# Substitutions in a minibinder against a HesB/YadR/YfhF-family protein

The target was a bacterial protein of the HesB/YadR/YfhF family. Its site consisted mostly of β-strands and their adjoining loops, which a 90-residue minibinder met with two helices, a long loop and a short strand.

Target sequence: MLTVTENAQSVVQGLTQGSPEESAGLRIAADDGQFAVTVVAAPQPDDVVVVAGNANVYVAGEVAPALEGQTLDAAETPDGVGFTLAQQA

Starting binder sequence: MSEEEKLEEIRRRMREIIRLHARLYRKLRKILSEEEIKKLFKEIGKEQGVYVERLILGEEEAINFMKPAEKIDEYEEALEKALKKAEESQ

A model of the two together, with the target as the first chain:
């Protein structure tokens, strides 16, 4: 199961604050053999929903096995945000 | 080394990467269209195992990347190289 740090939860909430949709969240998917993250209004039908406080994190079904045992973390500056995955010990 | 210390070091590195990304973007927008810049960052990210889009908080939509922790140094180096090339093309 993917875990999401409180720091990453806060960043996701900030990215989705402007959306009127309660289901807005961060979606993790595969793009040409790599991970891609996007802000989406709702999950896709076969997405795995990761419960992370008030932050919505969605994982495309094809990516979910690769995220087992990983931790999603984030960093933020006035210039932008970035996400990282770290192996959970 | 504790896991908290490892995560904090990763966060510090990520903040520097975000700043490099923004600096590169600011140079590129002088000579490339927004669409061309997005394509370039996507290619930089793919080559280094990262998918990267324009990331500027306070504008319409700023989306960046997911970077495995072990690839952070490689990505930072790729951005620095791209920035140096952009400066030399001036």

All structures and changes in binding described here were computed, and none was measured experimentally. Each trial made substitutions in the running best, beginning with the starting binder.

## The binder's loop, second helix and strand

According to the structural model, L57P increased binding to the target, and it was carried forward. Leu57, in the binder's loop, had rested against target Leu15, whereas Pro57 made no lasting contact. Elsewhere, binder Met66 gained target Phe83 and binder Tyr51 lost target Ala36. Proline may have helped indirectly by restricting the loop's shape.

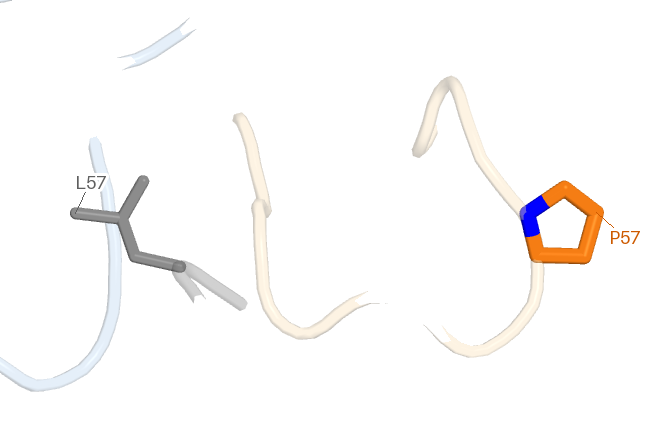
L57P, with the old binder laid onto the new pose and no target residue near enough to draw; close-ups show old side chains in gray, new ones in orange and target residues in blue. Only one of the repeated predictions is pictured each time, with dashes for its possible hydrogen bonds; a bond that most other predictions lack is treated as absent in the text.

In the G45I variant, the predicted interaction was greatly weakened. Gly45, in the binder's second helix, had only grazed target Gln34, yet with isoleucine the binder could not be placed reliably. A branched side chain may not have fitted where glycine had only a hydrogen.

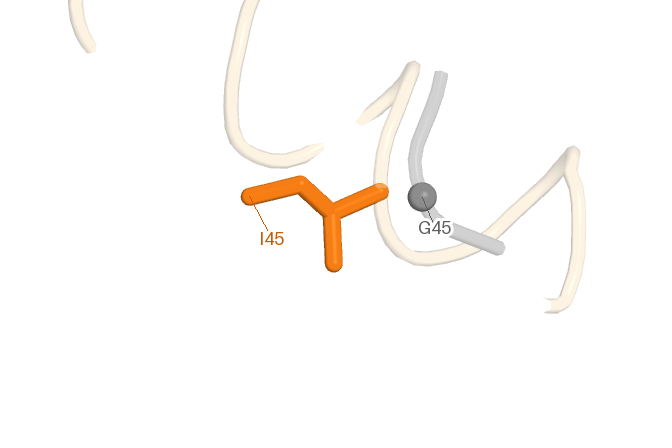
G45I laid onto the earlier pose, with no target residue near enough to draw.

Basically, P68K pushed predicted binding sharply downward. Pro68, in the binder's strand, had lightly touched target Thr84 and Leu85, and the variant had no dependable pose. Proline's ring may have held the strand in a pairing geometry that flexible, charged lysine could not maintain.

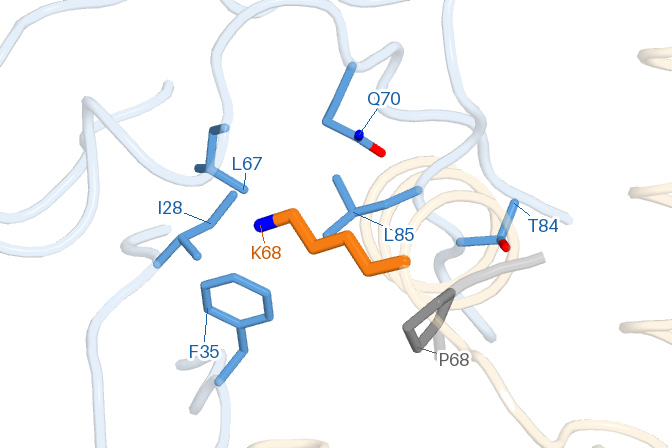
P68K laid onto the earlier pose, near target Ile28, Phe35, Thr84 and Leu85.

Computed binding by the K42R/F65M variant trailed far behind that of the running best. Binder Lys42 had formed a salt bridge with target Asp31, while binder Phe65 lay over target Gly82 and shared a backbone hydrogen bond with target Phe83. No convincing complex remained. Since arginine kept the charge, the loss of a flat ring over glycine was a plausible cause, but the trial did not separate the substitutions.

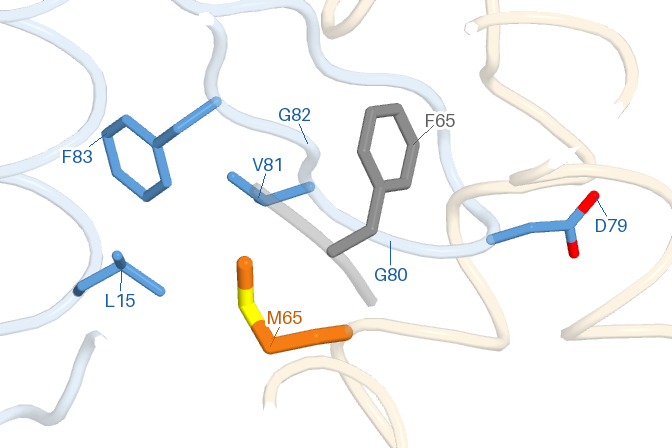
F65M laid onto the earlier pose, near target Leu15, Val81, Gly82 and Phe83.

## The first helix and the target's sheet

The R19P/P68Y variant's predicted affinity sank far below that of the running best. Binder Arg19 had brushed target Thr77 and Asp79, much as binder Pro68 brushed target Thr84 and Leu85, and the variant's placement was uncertain. Putting proline into the first helix and removing it from the strand could each have disturbed the backbone.

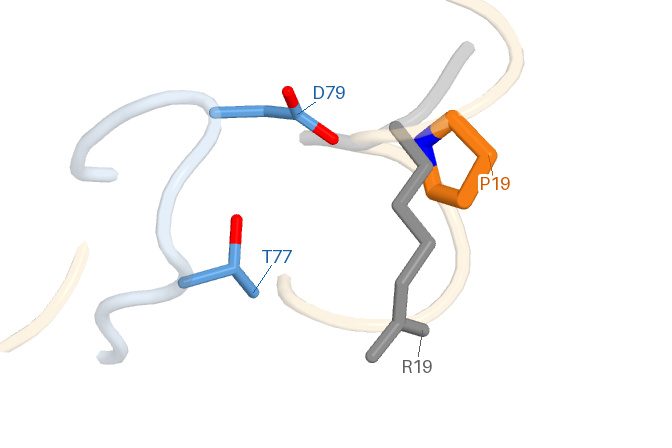
R19P laid onto the earlier pose, beside target Thr77 and Asp79.

According to the model, R15L greatly decreased binding. Arg15, in the binder's first helix, had leaned against target Thr77, and the leucine variant found no well-defined pose. A long side chain with a polar tip perhaps suited this polar edge better than a shorter hydrophobic one.

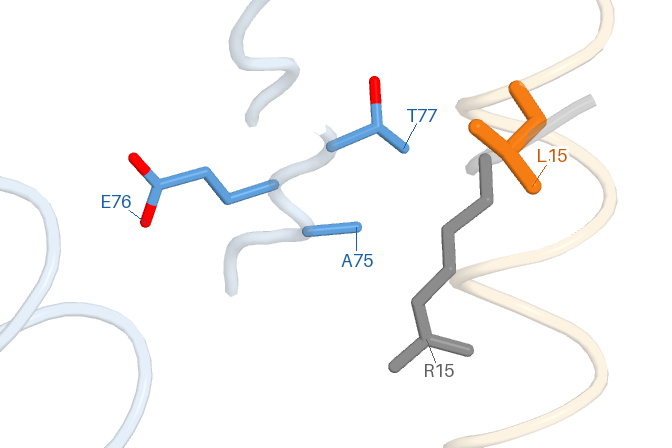
R15L laid onto the earlier pose, beside target Ala75, Glu76 and Thr77.

In the M66F variant, the modelled interaction was severely weakened. Met66 had reached from the binder's strand into a hydrophobic pocket lined by target Ile28, Val37, Phe83 and Leu85. With phenylalanine, no reliable complex emerged. Both side chains are nonpolar, which suggested that the pocket accommodated a flexible chain more readily than a rigid ring.

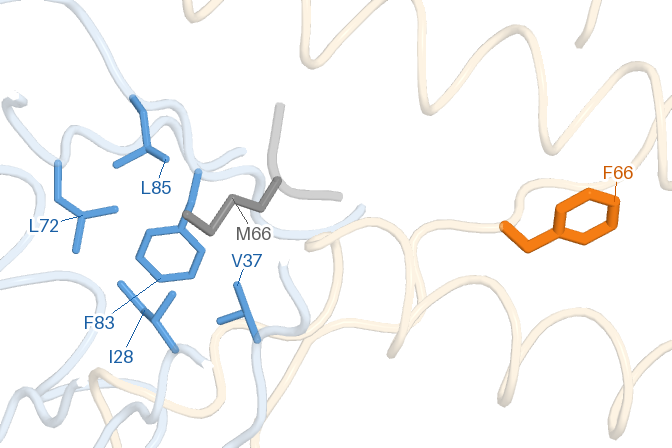
M66F laid onto the earlier pose, among target Ile28, Val37, Leu72, Phe83 and Leu85.

R19W drove predicted binding steeply downward. Binder Arg19 had been only marginally in contact with target Thr77 and Asp79, so the contacts did not explain why the pose became unreliable. Losing a positive charge near the aspartate, or adding a bulky ring, may have mattered.

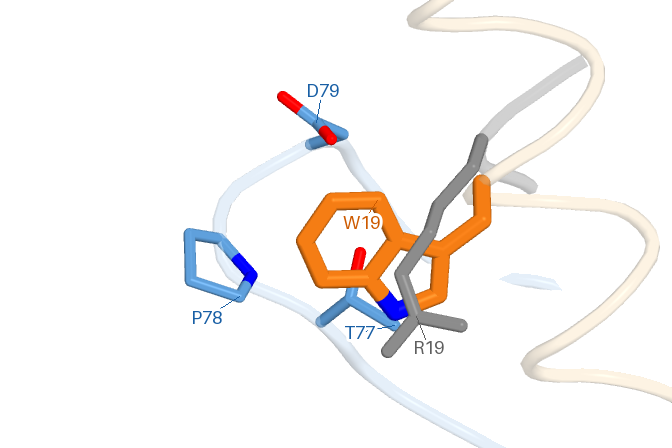
R19W laid onto the earlier pose, beside target Thr77, Pro78 and Asp79.

Modelled binding by the Y51F variant fell far short of that of the running best. Tyr51, in the binder's loop, had only skimmed target Gln34, Phe35 and Ala36, yet removing its hydroxyl left the binder without a trustworthy placement. No steady hydrogen bond to the target accounted for this.

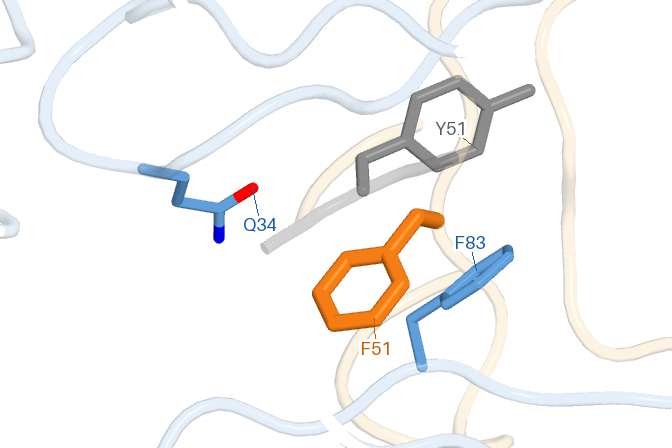
Y51F, with target Gln34 and Phe83.

## The paired strands and adjoining loop

The K67M variant's predicted affinity rose above that of the running best, and the substitution was kept alongside L57P. Binder Lys67 had made backbone hydrogen bonds to target Phe83, Thr84 and Leu85; Met67 retained those to Phe83 and Leu85. Binder Tyr51 now settled against target Phe35, Ala36 and Val37, while binder Ile18 lost target Ala75. Methionine added no contact of its own, so the benefit may have come from how the strand and loop were seated.

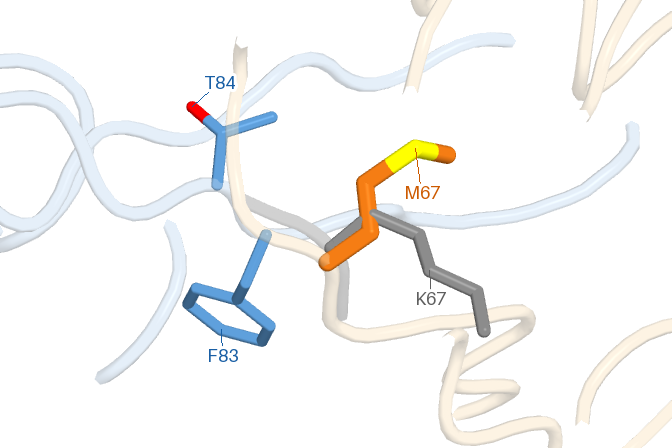
K67M, with target Phe83 and Thr84.

According to the structural model, A62P left binding essentially unaffected, and it was not kept. Ala62, in the binder's loop, had shared a backbone hydrogen bond with target Val81. Proline, which has no amide hydrogen, merely grazed target Leu15 and Val81, and the backbone bond from binder Gly58 to target Asp79 also disappeared. These bonds apparently contributed little, or a stiffer loop offset their loss.

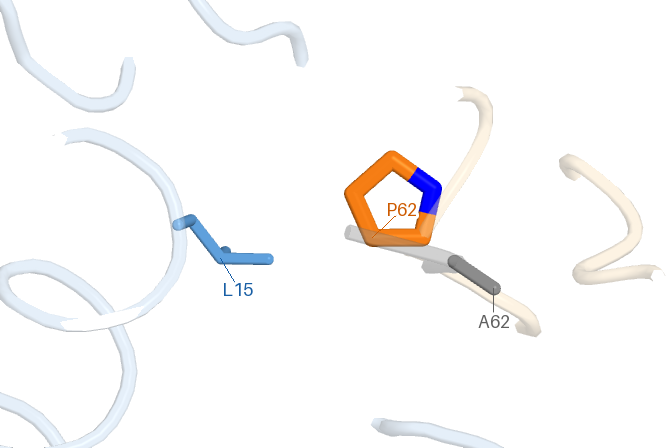
A62P, with target Leu15.

## The pocket and the rim of the site

In the R11Y/M66L variant, the predicted interaction was weakened. Binder Arg11 had contacted target Asn7 and formed a salt bridge with target Asp73; tyrosine kept Asn7 and reached target Ala75 but lost the bridge. In the pocket, binder Leu66 retained target Phe35, Val37, Phe83, Thr84 and Leu85, but lacked methionine's contacts with target Ile28 and Leu72. Among other shifts, the salt bridge from binder Lys46 to target Asp32 was lost. Poorer charge pairing or a less completely filled pocket could have been responsible.

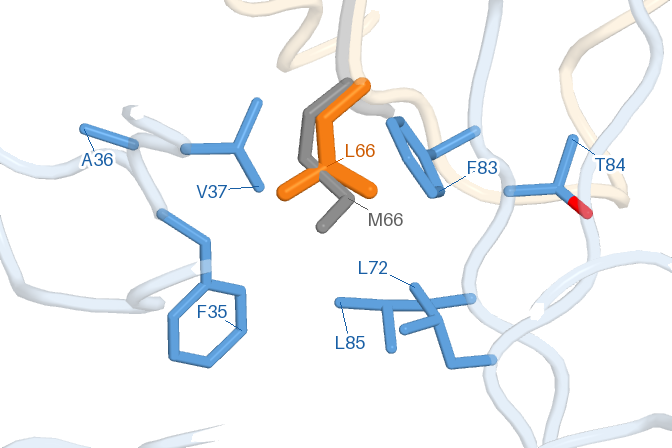
M66L, among target Phe35, Val37, Leu72, Phe83 and Leu85.

Basically, L7H moved predicted binding nowhere, and the running best stood. Like leucine, histidine at this position in the binder's first helix only brushed target Asp73. The backbone bond between binder Ala62 and target Val81 was lost, again without evident cost.

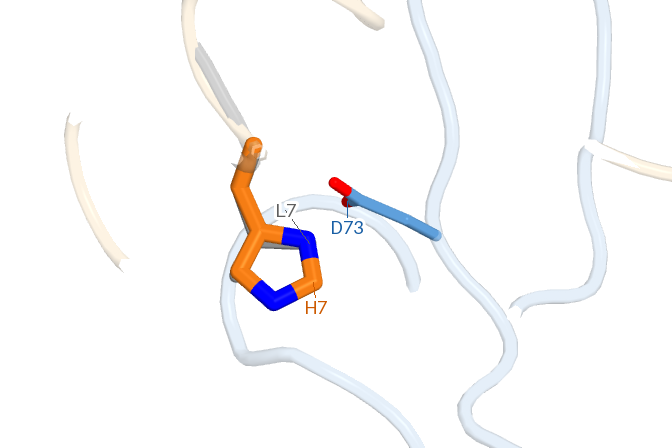
L7H, with target Asp73.

Computed binding by the L7Y variant resembled that of the running best, so leucine stayed. Tyrosine exchanged the glancing contact with target Asp73 for a firmer one with target Thr71, and binder Asn64 gained target Gly80. Extra contact at this rim seemed to add little.

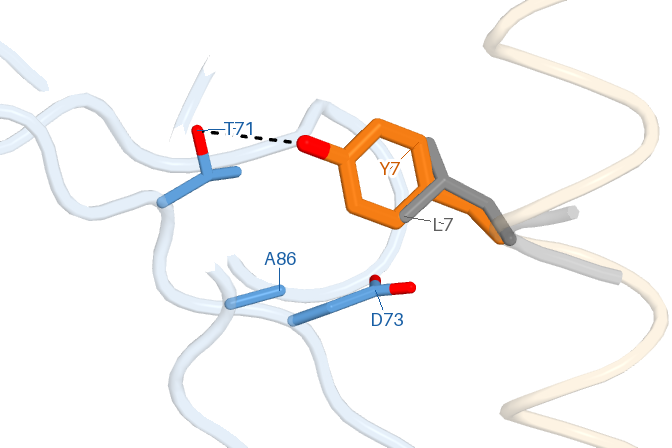
L7Y, with target Thr71, Asp73 and Ala86.

The M66R variant's expected affinity dropped far below that of the running best. Binder Met66 had been surrounded by largely nonpolar target residues, including Ile28, Phe35, Val37 and Leu72, and arginine gave no credible pose. Burying a charge in that pocket was probably too costly.

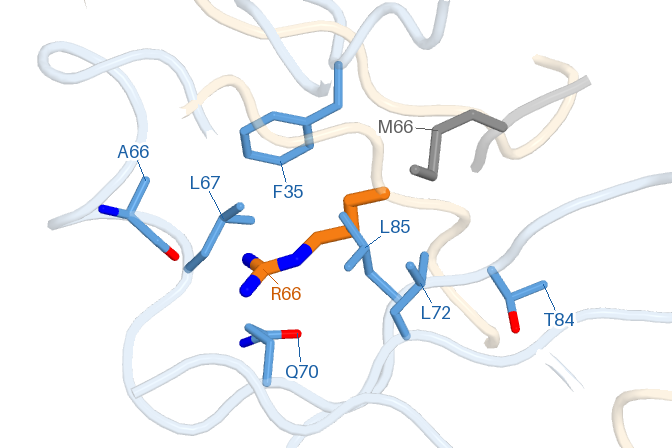
M66R laid onto the earlier pose, near target Phe35, Leu72, Thr84 and Leu85.

## The target's C-terminal segment and the binder's loop

According to the model, K6R/L55F increased binding, and both substitutions were carried forward. Neither binder Lys6 nor Leu55 had made a persistent target contact. From the first helix, Arg6 now hydrogen-bonded to the backbone of target Gln87, while Phe55 in the binder's loop still had no steady partner. Binder Ile10, Tyr51 and Asn64 gained target Thr84, Gln34 and Gly80, respectively, and binder Gly58 and Ala62 lost their backbone bonds to the target. Arginine's reach offered the more direct explanation, but phenylalanine could have helped by reshaping the loop.

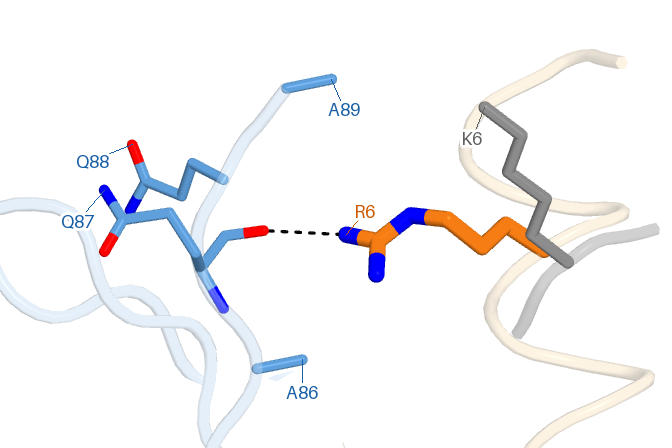
K6R, with target Ala86, Gln87, Gln88 and Ala89.

In the Y51F/A69P variant, the modelled interaction was weakened, and neither substitution was kept. Binder Phe51 held target Ala36 and Val37 but lost tyrosine's contacts with target Gln34 and Phe35. Binder Pro69 still touched target Ala86 but lacked alanine's backbone hydrogen bond to target Leu85, consistent with its missing amide hydrogen. Binder Met67 also lost its bond to that leucine, and binder Met66 lost target Leu72, suggesting that the strand pairing had frayed. Y51F alone had already fared badly, however, so the decline could not be assigned to proline.

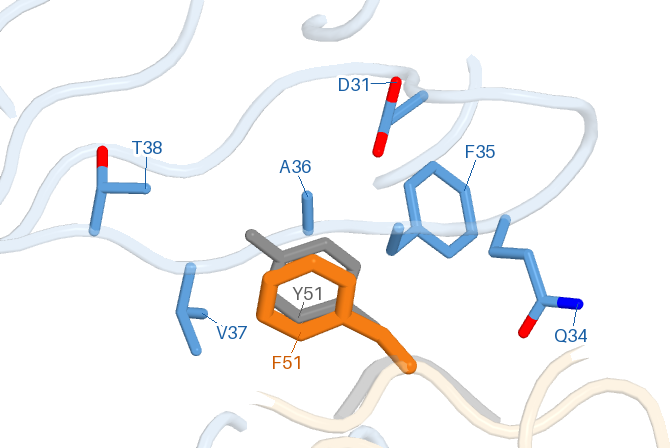
Y51F, with target Gln34, Phe35, Ala36 and Val37.

## The whole interface

The best design overall carried K6R/L55F/L57P/K67M and was predicted to bind far better than the starting binder.

Final binder sequence: MSEEERLEEIRRRMREIIRLHARLYRKLRKILSEEEIKKLFKEIGKEQGVYVERFIPGEEEAINFMMPAEKIDEYEEALEKALKKAEESQ

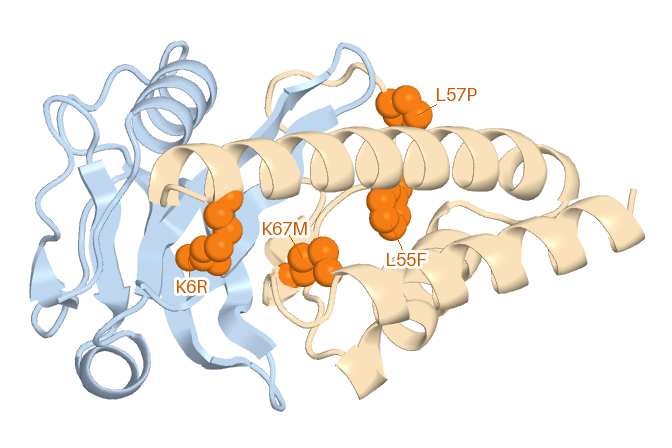
The final complex, with the target in pale blue, the binder in pale orange and the side chains that differ from the start as orange spheres.

The predictions favored a binder whose Phe65, Met67 and Ala69 paired through their backbones with target Phe83 and Leu85, placing a flexible, nonpolar Met66 in the target's pocket. Along the binder's first helix, they favored hydrophobic Met14 and Ile18 against the target's stretch from Ala75 to Thr84, flanked by binder Arg11 and Arg26 opposite target Asp73 and Asp79, although none of these was varied alone. Arginine was preferred at binder positions 15 and 19, tyrosine at 51, glycine at 45 and proline at 57 and 68. Methionine outperformed lysine at 67, Arg6 and Phe55 helped as a pair, and position 7 was tolerant.

The predictions argued against an aromatic ring or a positive charge at binder position 66, bulk at 45, and removal of the hydroxyl at 51. Proline was favored or tolerated in the loop before the strand, but variants that introduced it into the first helix or at the hydrogen-bonding position 69, each with another substitution, fared worse.